Q: The target is the copper chaperone PCu(A)C from Streptomyces.

Target sequence: MNRHTTLAVALTLTAGLTLAGCGGDSVPRIEVADPYMPQPVTQQMAGAYLTVKNNGDTAEKLTEVTSNLAKTITIHKTVGNKMEQVESLPVPANGTLRLSHGGNHLMFMGLKSKPAKGDVFTVTLHFAAADPVRVQIPVKAADYQPKH

Starting minibinder sequence: MIFIFLYEDGSYDIFEYNDDTGKEIEVSYKANDIKELIKKLYKKYKEPIVVVRFINGFFHVKEFPYDDDDQ

A model of the two together, with the target as the first chain:
């Protein structure tokens, strides 16, 4: 009689208890909503927008955005109808950071190809403490604005 | 290339952007109007000039590598 049957039963019971105990809190620390890029007129510059939700009890910072679409992606806020590049934007504990027209935004400079409406590209959001988050950004019509 | 971020009040920011490295460096130049500024920067750098008008949170982009006589 092989002892493998006894080991298999013990592993099965352990695996069964593990399955029954399913870790239920699969909500990520960082979630991203409503990403979009209005189709740029030229390859030289494009804006992009999204919302970052922090499900953690500790404040976070968006510190860098990277993508294969452009070598340079900068983070901006708007002050008095003027853009100001910043090194980071805060994401409040249990709160959100919104990037929108007339507010905070991402700027892509020197794009490697011209995005067209209907394209989707990937960016990586980098945070001070949280793991990076990959986001797929759809390219929308040049005059697109979300209702919200 | 040279980026001019032009605001509604007529103020502007100027950046020299290096396509090879992805670095941008803010530079300072004075001019009486945007046409003079573009001509001055083109003469200095001999590179494309990209004007980004920032109006009500929207970007209006125009590139000036080779303006004809209309401007």

A: All structures and binding effects discussed here are inferred by computation, not observed in experiments.

Q: How would you categorise the first trial, Asp9Gly+Gly57Asn in the binder: affinity-enhancing, reducing or neutral?

A: Strongly affinity-reducing, by prediction, so the starting design remains the incumbent. Binder loop residue Asp9 forms a salt bridge with target Lys82, while Gly57, in another loop, makes a backbone hydrogen bond to target His101. The variant has no reliable pose, so lost charge pairing and a strained loop are only possible explanations.

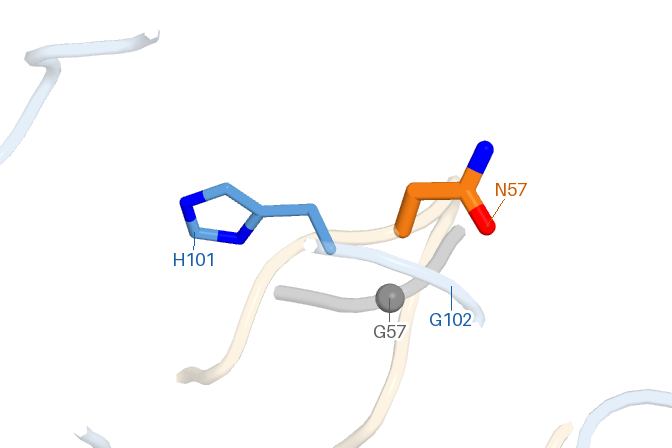
Gly57Asn is overlaid on the earlier pose near target His101 and Gly102, with the old residue gray, the new orange and the target blue. Dashes in these pictures mark polar contacts in a single prediction; the description keeps to bonds found in a majority of the models.

Q: How does Tyr7His+Val61Thr bind compared with the incumbent?

A: Much more weakly in the prediction, and it is dropped. Tyr7, on the binder's first strand, rests against target Lys82; Val61, on its fifth, grazes target Val41, Thr42 and Met45. Both mutations reduce nonpolar surface, which may matter, but the variant cannot be placed with confidence.

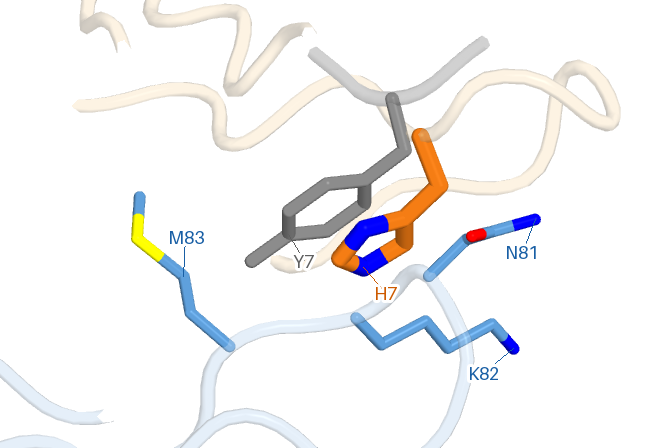
Tyr7His is shown beside target Asn81, Lys82 and Met83.

Q: Should Asp19Tyr+Val61Ala be considered a gain-of-binding variant?

A: No, it is predicted to lose binding, so the incumbent stays. The binder's Asp19 sits in a loop and makes a backbone hydrogen bond to target Lys71. A bulky ring might disturb that loop, while alanine shortens the binder's reach at position 61. Without a dependable pose, the cause stays open.

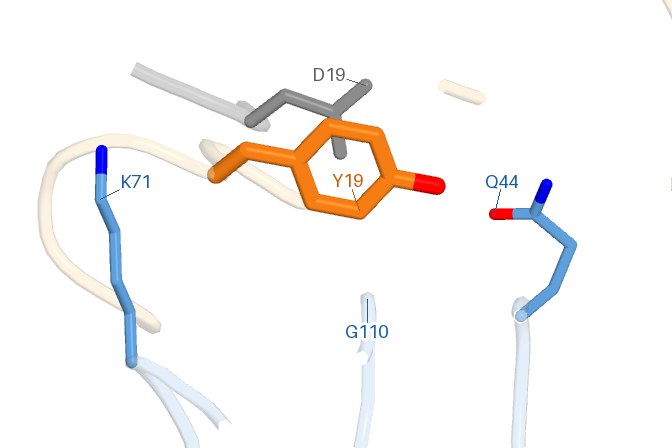
Asp19Tyr is overlaid on the earlier pose near target Gln44, Lys71 and Gly110.

Q: Is Asp9Glu+Tyr17Leu expected to increase affinity?

A: No, a decrease is expected, and neither mutation is kept. Tyr17, on the binder's second strand, lies against target Thr72, Met109 and Gly110, hydrogen bonding to Thr72 and the Met109 backbone. Leucine lacks both ring and hydroxyl, and glutamate lengthens the partner of target Lys82. Either could hurt, though the new contacts are uncertain.

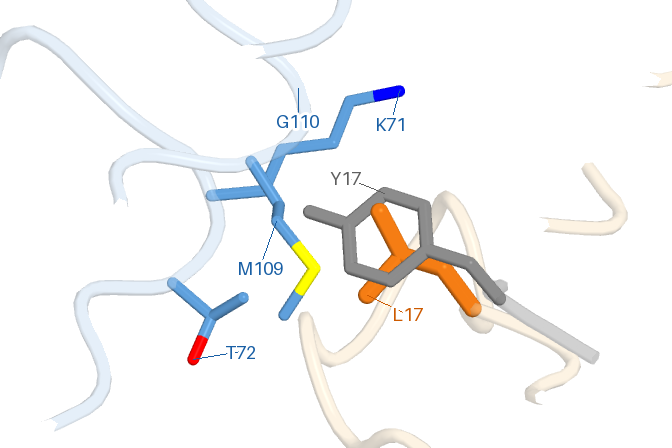
Tyr17Leu is shown with target Lys71, Thr72, Met109 and Gly110.

Q: Which category fits Asp19Trp+Glu63His?

A: It is computed to be strongly affinity-reducing and is discarded. Tryptophan puts a large ring in the binder loop that meets target Lys71, and histidine replaces a glutamate that only brushes target Gln44. No trustworthy pose emerges to explain the loss.

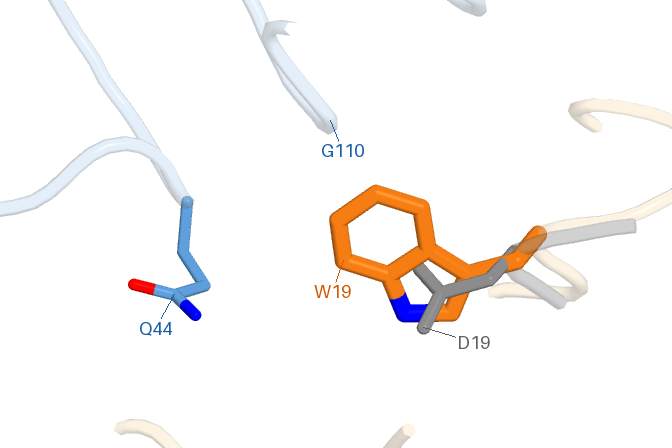
Asp19Trp is shown near target Gln44 and Gly110.

Q: How does Tyr17Trp+Val61Pro compare with the incumbent?

A: Its modelled binding is far weaker, so the incumbent holds. Tryptophan keeps binder position 17 aromatic but is larger and has no hydroxyl to offer near target Thr72. Proline removes a backbone hydrogen bond donor from the binder's fifth strand. The pose is unresolved, and this trial cannot separate the two effects.

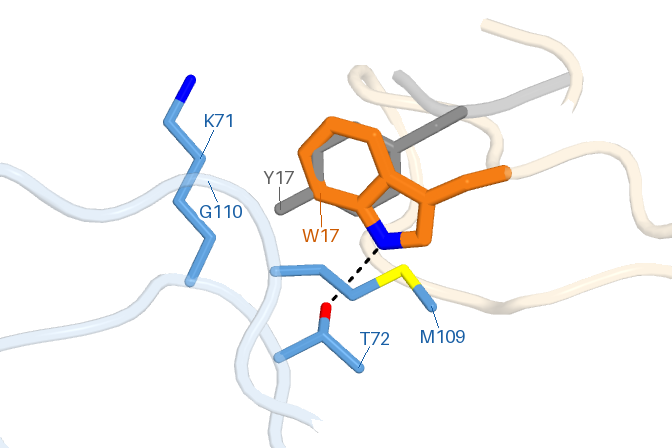
Tyr17Trp is shown with target Lys71, Thr72, Met109 and Gly110.

Q: Does Met1Gln+Tyr7Met count as a gain of binding?

A: No, a large loss is predicted, and the pair is left behind. Binder Met1 leans on target Gln44, as binder Tyr7 does on target Lys82. A flat ring may support lysine's hydrocarbon stem better than flexible methionine does, but that is conjecture with two mutations and no reliable pose.

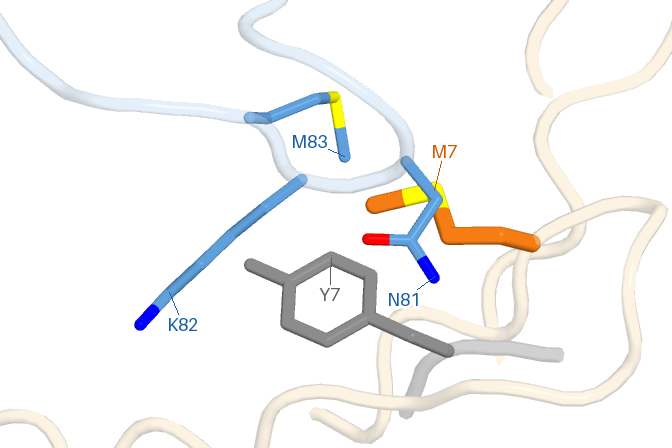
Tyr7Met is shown beside target Asn81, Lys82 and Met83.

Q: Would you expect Glu24Ile to raise affinity?

A: Yes, an increase is expected, and this becomes the incumbent. Glu24, on the binder's third strand, only skims target Thr72, Thr74 and Gln85. Isoleucine settles against target Thr72 and Met109. A branched hydrocarbon plausibly suits the threonine methyl and the methionine side chain better than a carboxylate does.

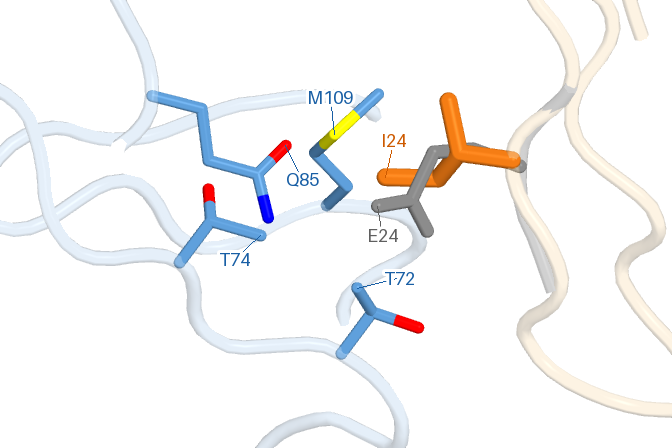
Glu24Ile is shown among target Thr72, Thr74, Gln85 and Met109.

Q: Is His60Tyr enhancing, reducing or neutral?

A: About affinity-neutral in the prediction, so it is not adopted. Neither residue at this position on the binder's fifth strand keeps a lasting contact with the target. Binder Glu63 gains contact with target Thr42 and Gln44, to no evident benefit.

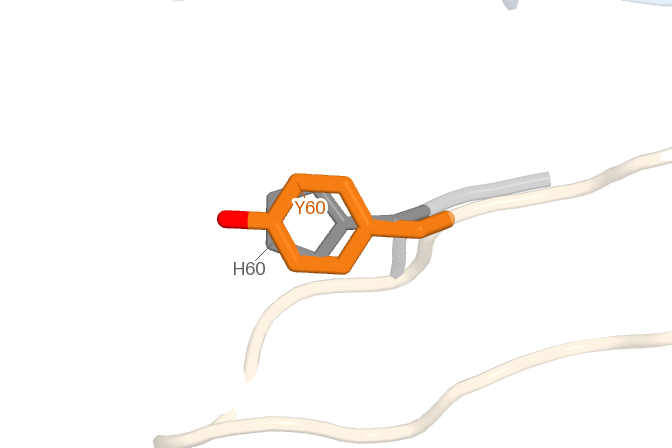
His60Tyr is shown with no target residue close enough to draw.

Q: How does Phe5Asn+Tyr17Glu bind relative to the incumbent?

A: Far more weakly, as modelled, and it is set aside. Phe5, on the binder's first strand, touches target Met83 and Met107; asparagine reaches only Met83. Binder Glu17 still hydrogen bonds to target Thr72 but loses tyrosine's packing and its bond to the target Met109 backbone. The binder also loses its Asp9 salt bridge, Asp19 backbone bond and Phe3 contact with target Gln44. New contacts from binder Met1 and Val50 to target Met109 and Met45, respectively, apparently cannot compensate.

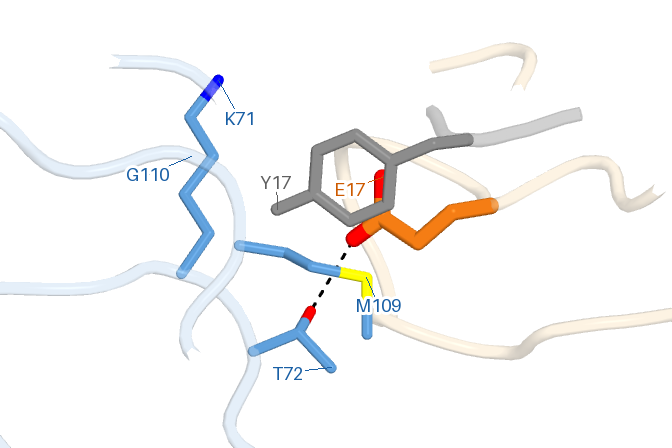
Tyr17Glu is shown with target Lys71, Thr72, Met109 and Gly110.

Q: Is Phe5Leu alone a gain-of-binding variant?

A: No, its predicted binding falls sharply, so the binder keeps Phe5. Leucine holds target Met83 but misses Met107. Binder Met1 picks up target Met109, but binder Phe3 leaves target Gln44, binder Ile24 leaves target Thr72, and binder Tyr17 loses its bond to the target Met109 backbone. Being hydrophobic seems insufficient here: the ring's reach and its fit against methionine may help seat the neighbouring strands.

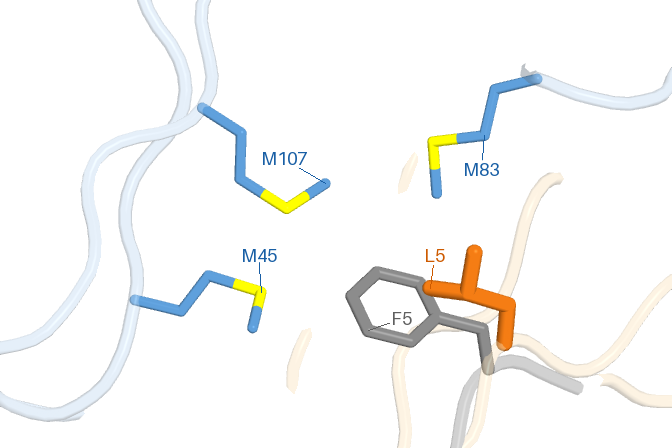
Phe5Leu is shown among target Met45, Met83 and Met107.

Q: Is higher affinity expected from Asp9Tyr+Ile24Tyr?

A: No, a large decrease is expected, and the incumbent stands. The binder gives up the charge that pairs with target Lys82, and its new ring at position 24 might crowd target Thr72 and Met109. The pose is too uncertain to confirm either explanation.

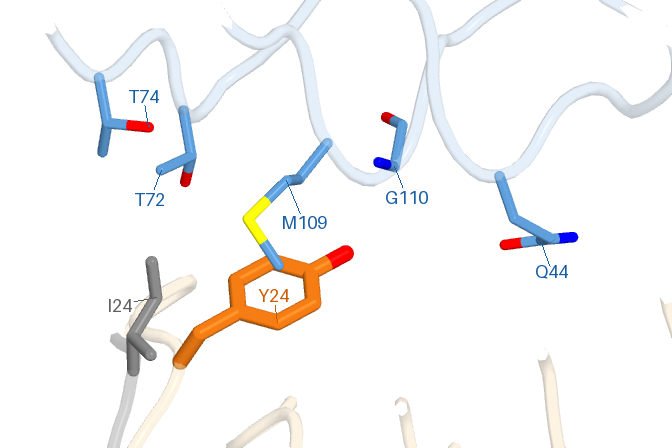
Ile24Tyr is overlaid on the earlier pose near target Thr72, Thr74 and Met109.

Q: How would you classify Phe15Ile+Asp19Lys?

A: As affinity-enhancing, by prediction; both mutations join Glu24Ile in the incumbent. Phe15, on the binder's second strand, has no persistent target contact, whereas isoleucine meets target Met109. Binder Lys19 gives up the backbone bond to target Lys71 and only grazes that residue and target Gln44. Added nonpolar contact could explain the gain, but so could the charge reversal, and neither is tested alone.

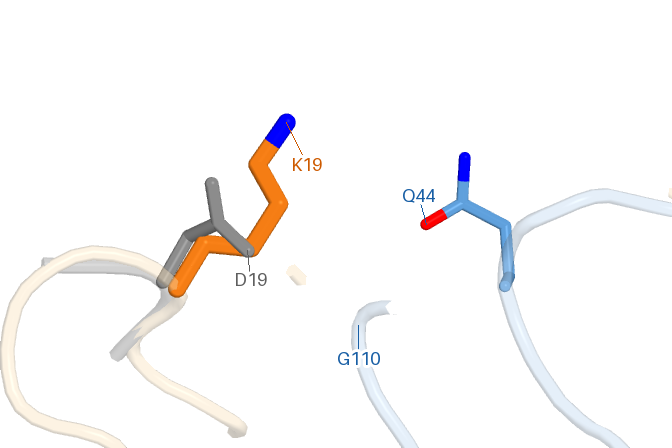
Asp19Lys is shown near target Gln44 and Gly110.

Q: Describe the binding of Phe5Pro+Phe59His relative to the incumbent.

A: It is predicted to be much weaker, and neither mutation carries forward. Phe59, on the binder's fifth strand, covers target Met45, Gly47, Met83 and His105. Histidine is smaller and more polar, while proline removes the binder's Phe5 ring and may distort its strand. Both could undermine packing on the target's methionines, though no convincing pose shows it.

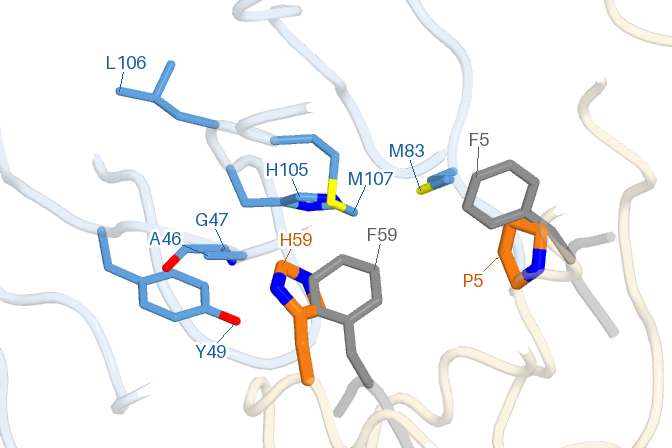
Phe59His and Phe5Pro are shown with target residues including Gly47, Met83, His105 and Met107.

Q: Should Val50Leu+Val61Pro be considered a gain of binding?

A: Yes, it gains predicted binding and becomes the incumbent. On the binder's fourth strand, position 50 trades target Gln44 for Met45, a plausible match for the longer leucine. Binder Pro61 sits against target Thr42, which valine only brushed. Neither mutation can take sole credit. Still, proline is tolerated here, which suggests that the loss with Tyr17Trp+Val61Pro comes from the tryptophan or the different surrounding sequence.

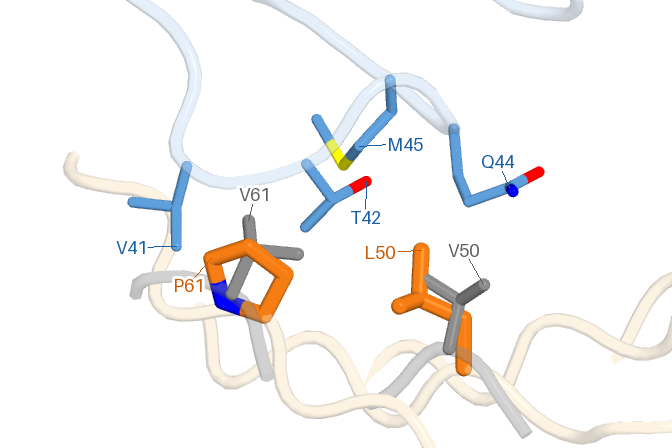
Val61Pro and Val50Leu are shown with target Val41, Thr42, Gln44 and Met45.

Q: Is Ile24Asn+Phe54Ile expected to increase affinity?

A: No, a decrease is expected, so the incumbent is unchanged. Phe54, on the binder's fourth strand, spans target Thr78, Asn81, Lys82, Met83 and His105. Isoleucine retains only Met83, and binder Gly57 loses its bond to target His101. Binder position 24 touches target Met109 before and after, so the missing ring seems the likelier cause.

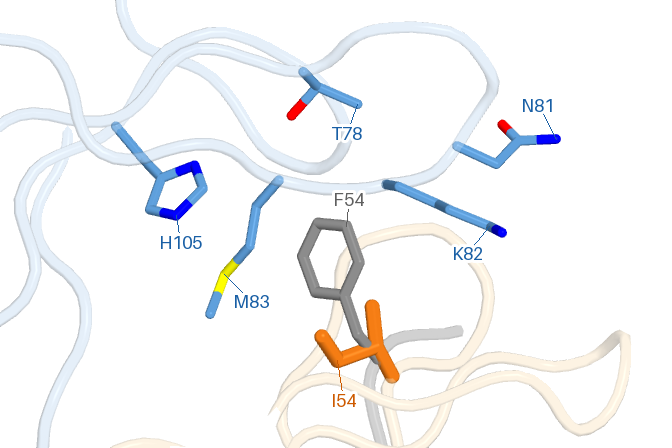
Phe54Ile is shown among target Thr78, Asn81, Lys82, Met83 and His105.

Q: Which category does Met1His+Phe54Arg fall into?

A: Strongly affinity-reducing, as computed, and it is not kept. Binder His1 hardly reaches target Gln44, on which methionine rests. Binder Arg54 hydrogen bonds to target Thr78 and the Gly103 backbone but loses phenylalanine's broad packing. Those bonds may not repay the lost contact and the cost of stripping water from a charge, although His1 may also contribute.

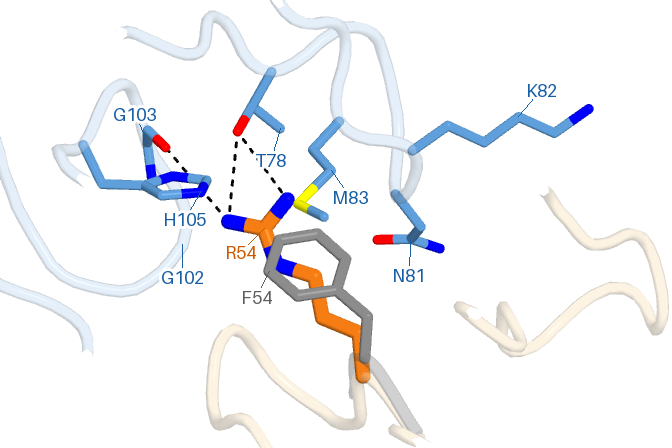
Phe54Arg is shown with target residues including Thr78, Met83, Gly103 and His105.

Q: Which design is best overall?

A: The one carrying Phe15Ile+Asp19Lys+Glu24Ile+Val50Leu+Val61Pro. It is predicted to bind far better than the starting design, with a confidently modelled interface.

Its sequence: MIFIFLYEDGSYDIIEYNKDTGKIIEVSYKANDIKELIKKLYKKYKEPILVVRFINGFFHPKEFPYDDDDQ

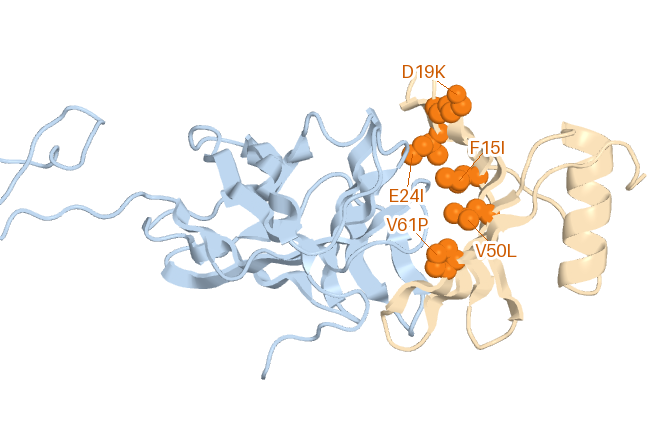
The whole final complex is shown with the target pale blue, the binder pale orange and the side chains that differ from the start as orange spheres.

Q: What does this target want from a binder?

A: The predictions favor a sheet of aromatic and aliphatic side chains covering target Met45, Met83, Met107 and Met109. The binder's Phe5, Tyr17, Phe54 and Phe59 appear to carry that interface, supported by Phe3. The evidence is cleanest for Phe5, where even leucine falls well short; the other three are changed only in paired mutations.

Around those rings, they favor moderately sized nonpolar binder residues: Ile24 against target Met109 and, less certainly, Ile15, Leu50 by target Met45 and Pro61 by target Thr42. They also favor keeping binder Tyr7, Asp9 and Ser11 around target Lys82, offering a ring, a negative charge and a hydroxyl. Backbone hydrogen bonds from binder Asp20, Gly22 and Gly57 persist to target Lys71, Thr72 and His101, respectively.

They disfavor swapping the central rings for smaller or charged side chains, replacing the binder's Tyr17, which both packs and hydrogen bonds, and possibly adding bulky aromatics at binder positions 19 and 24. Overall, the predictions favor keeping the aromatic core and improving the nonpolar fit at its loosely engaged edges.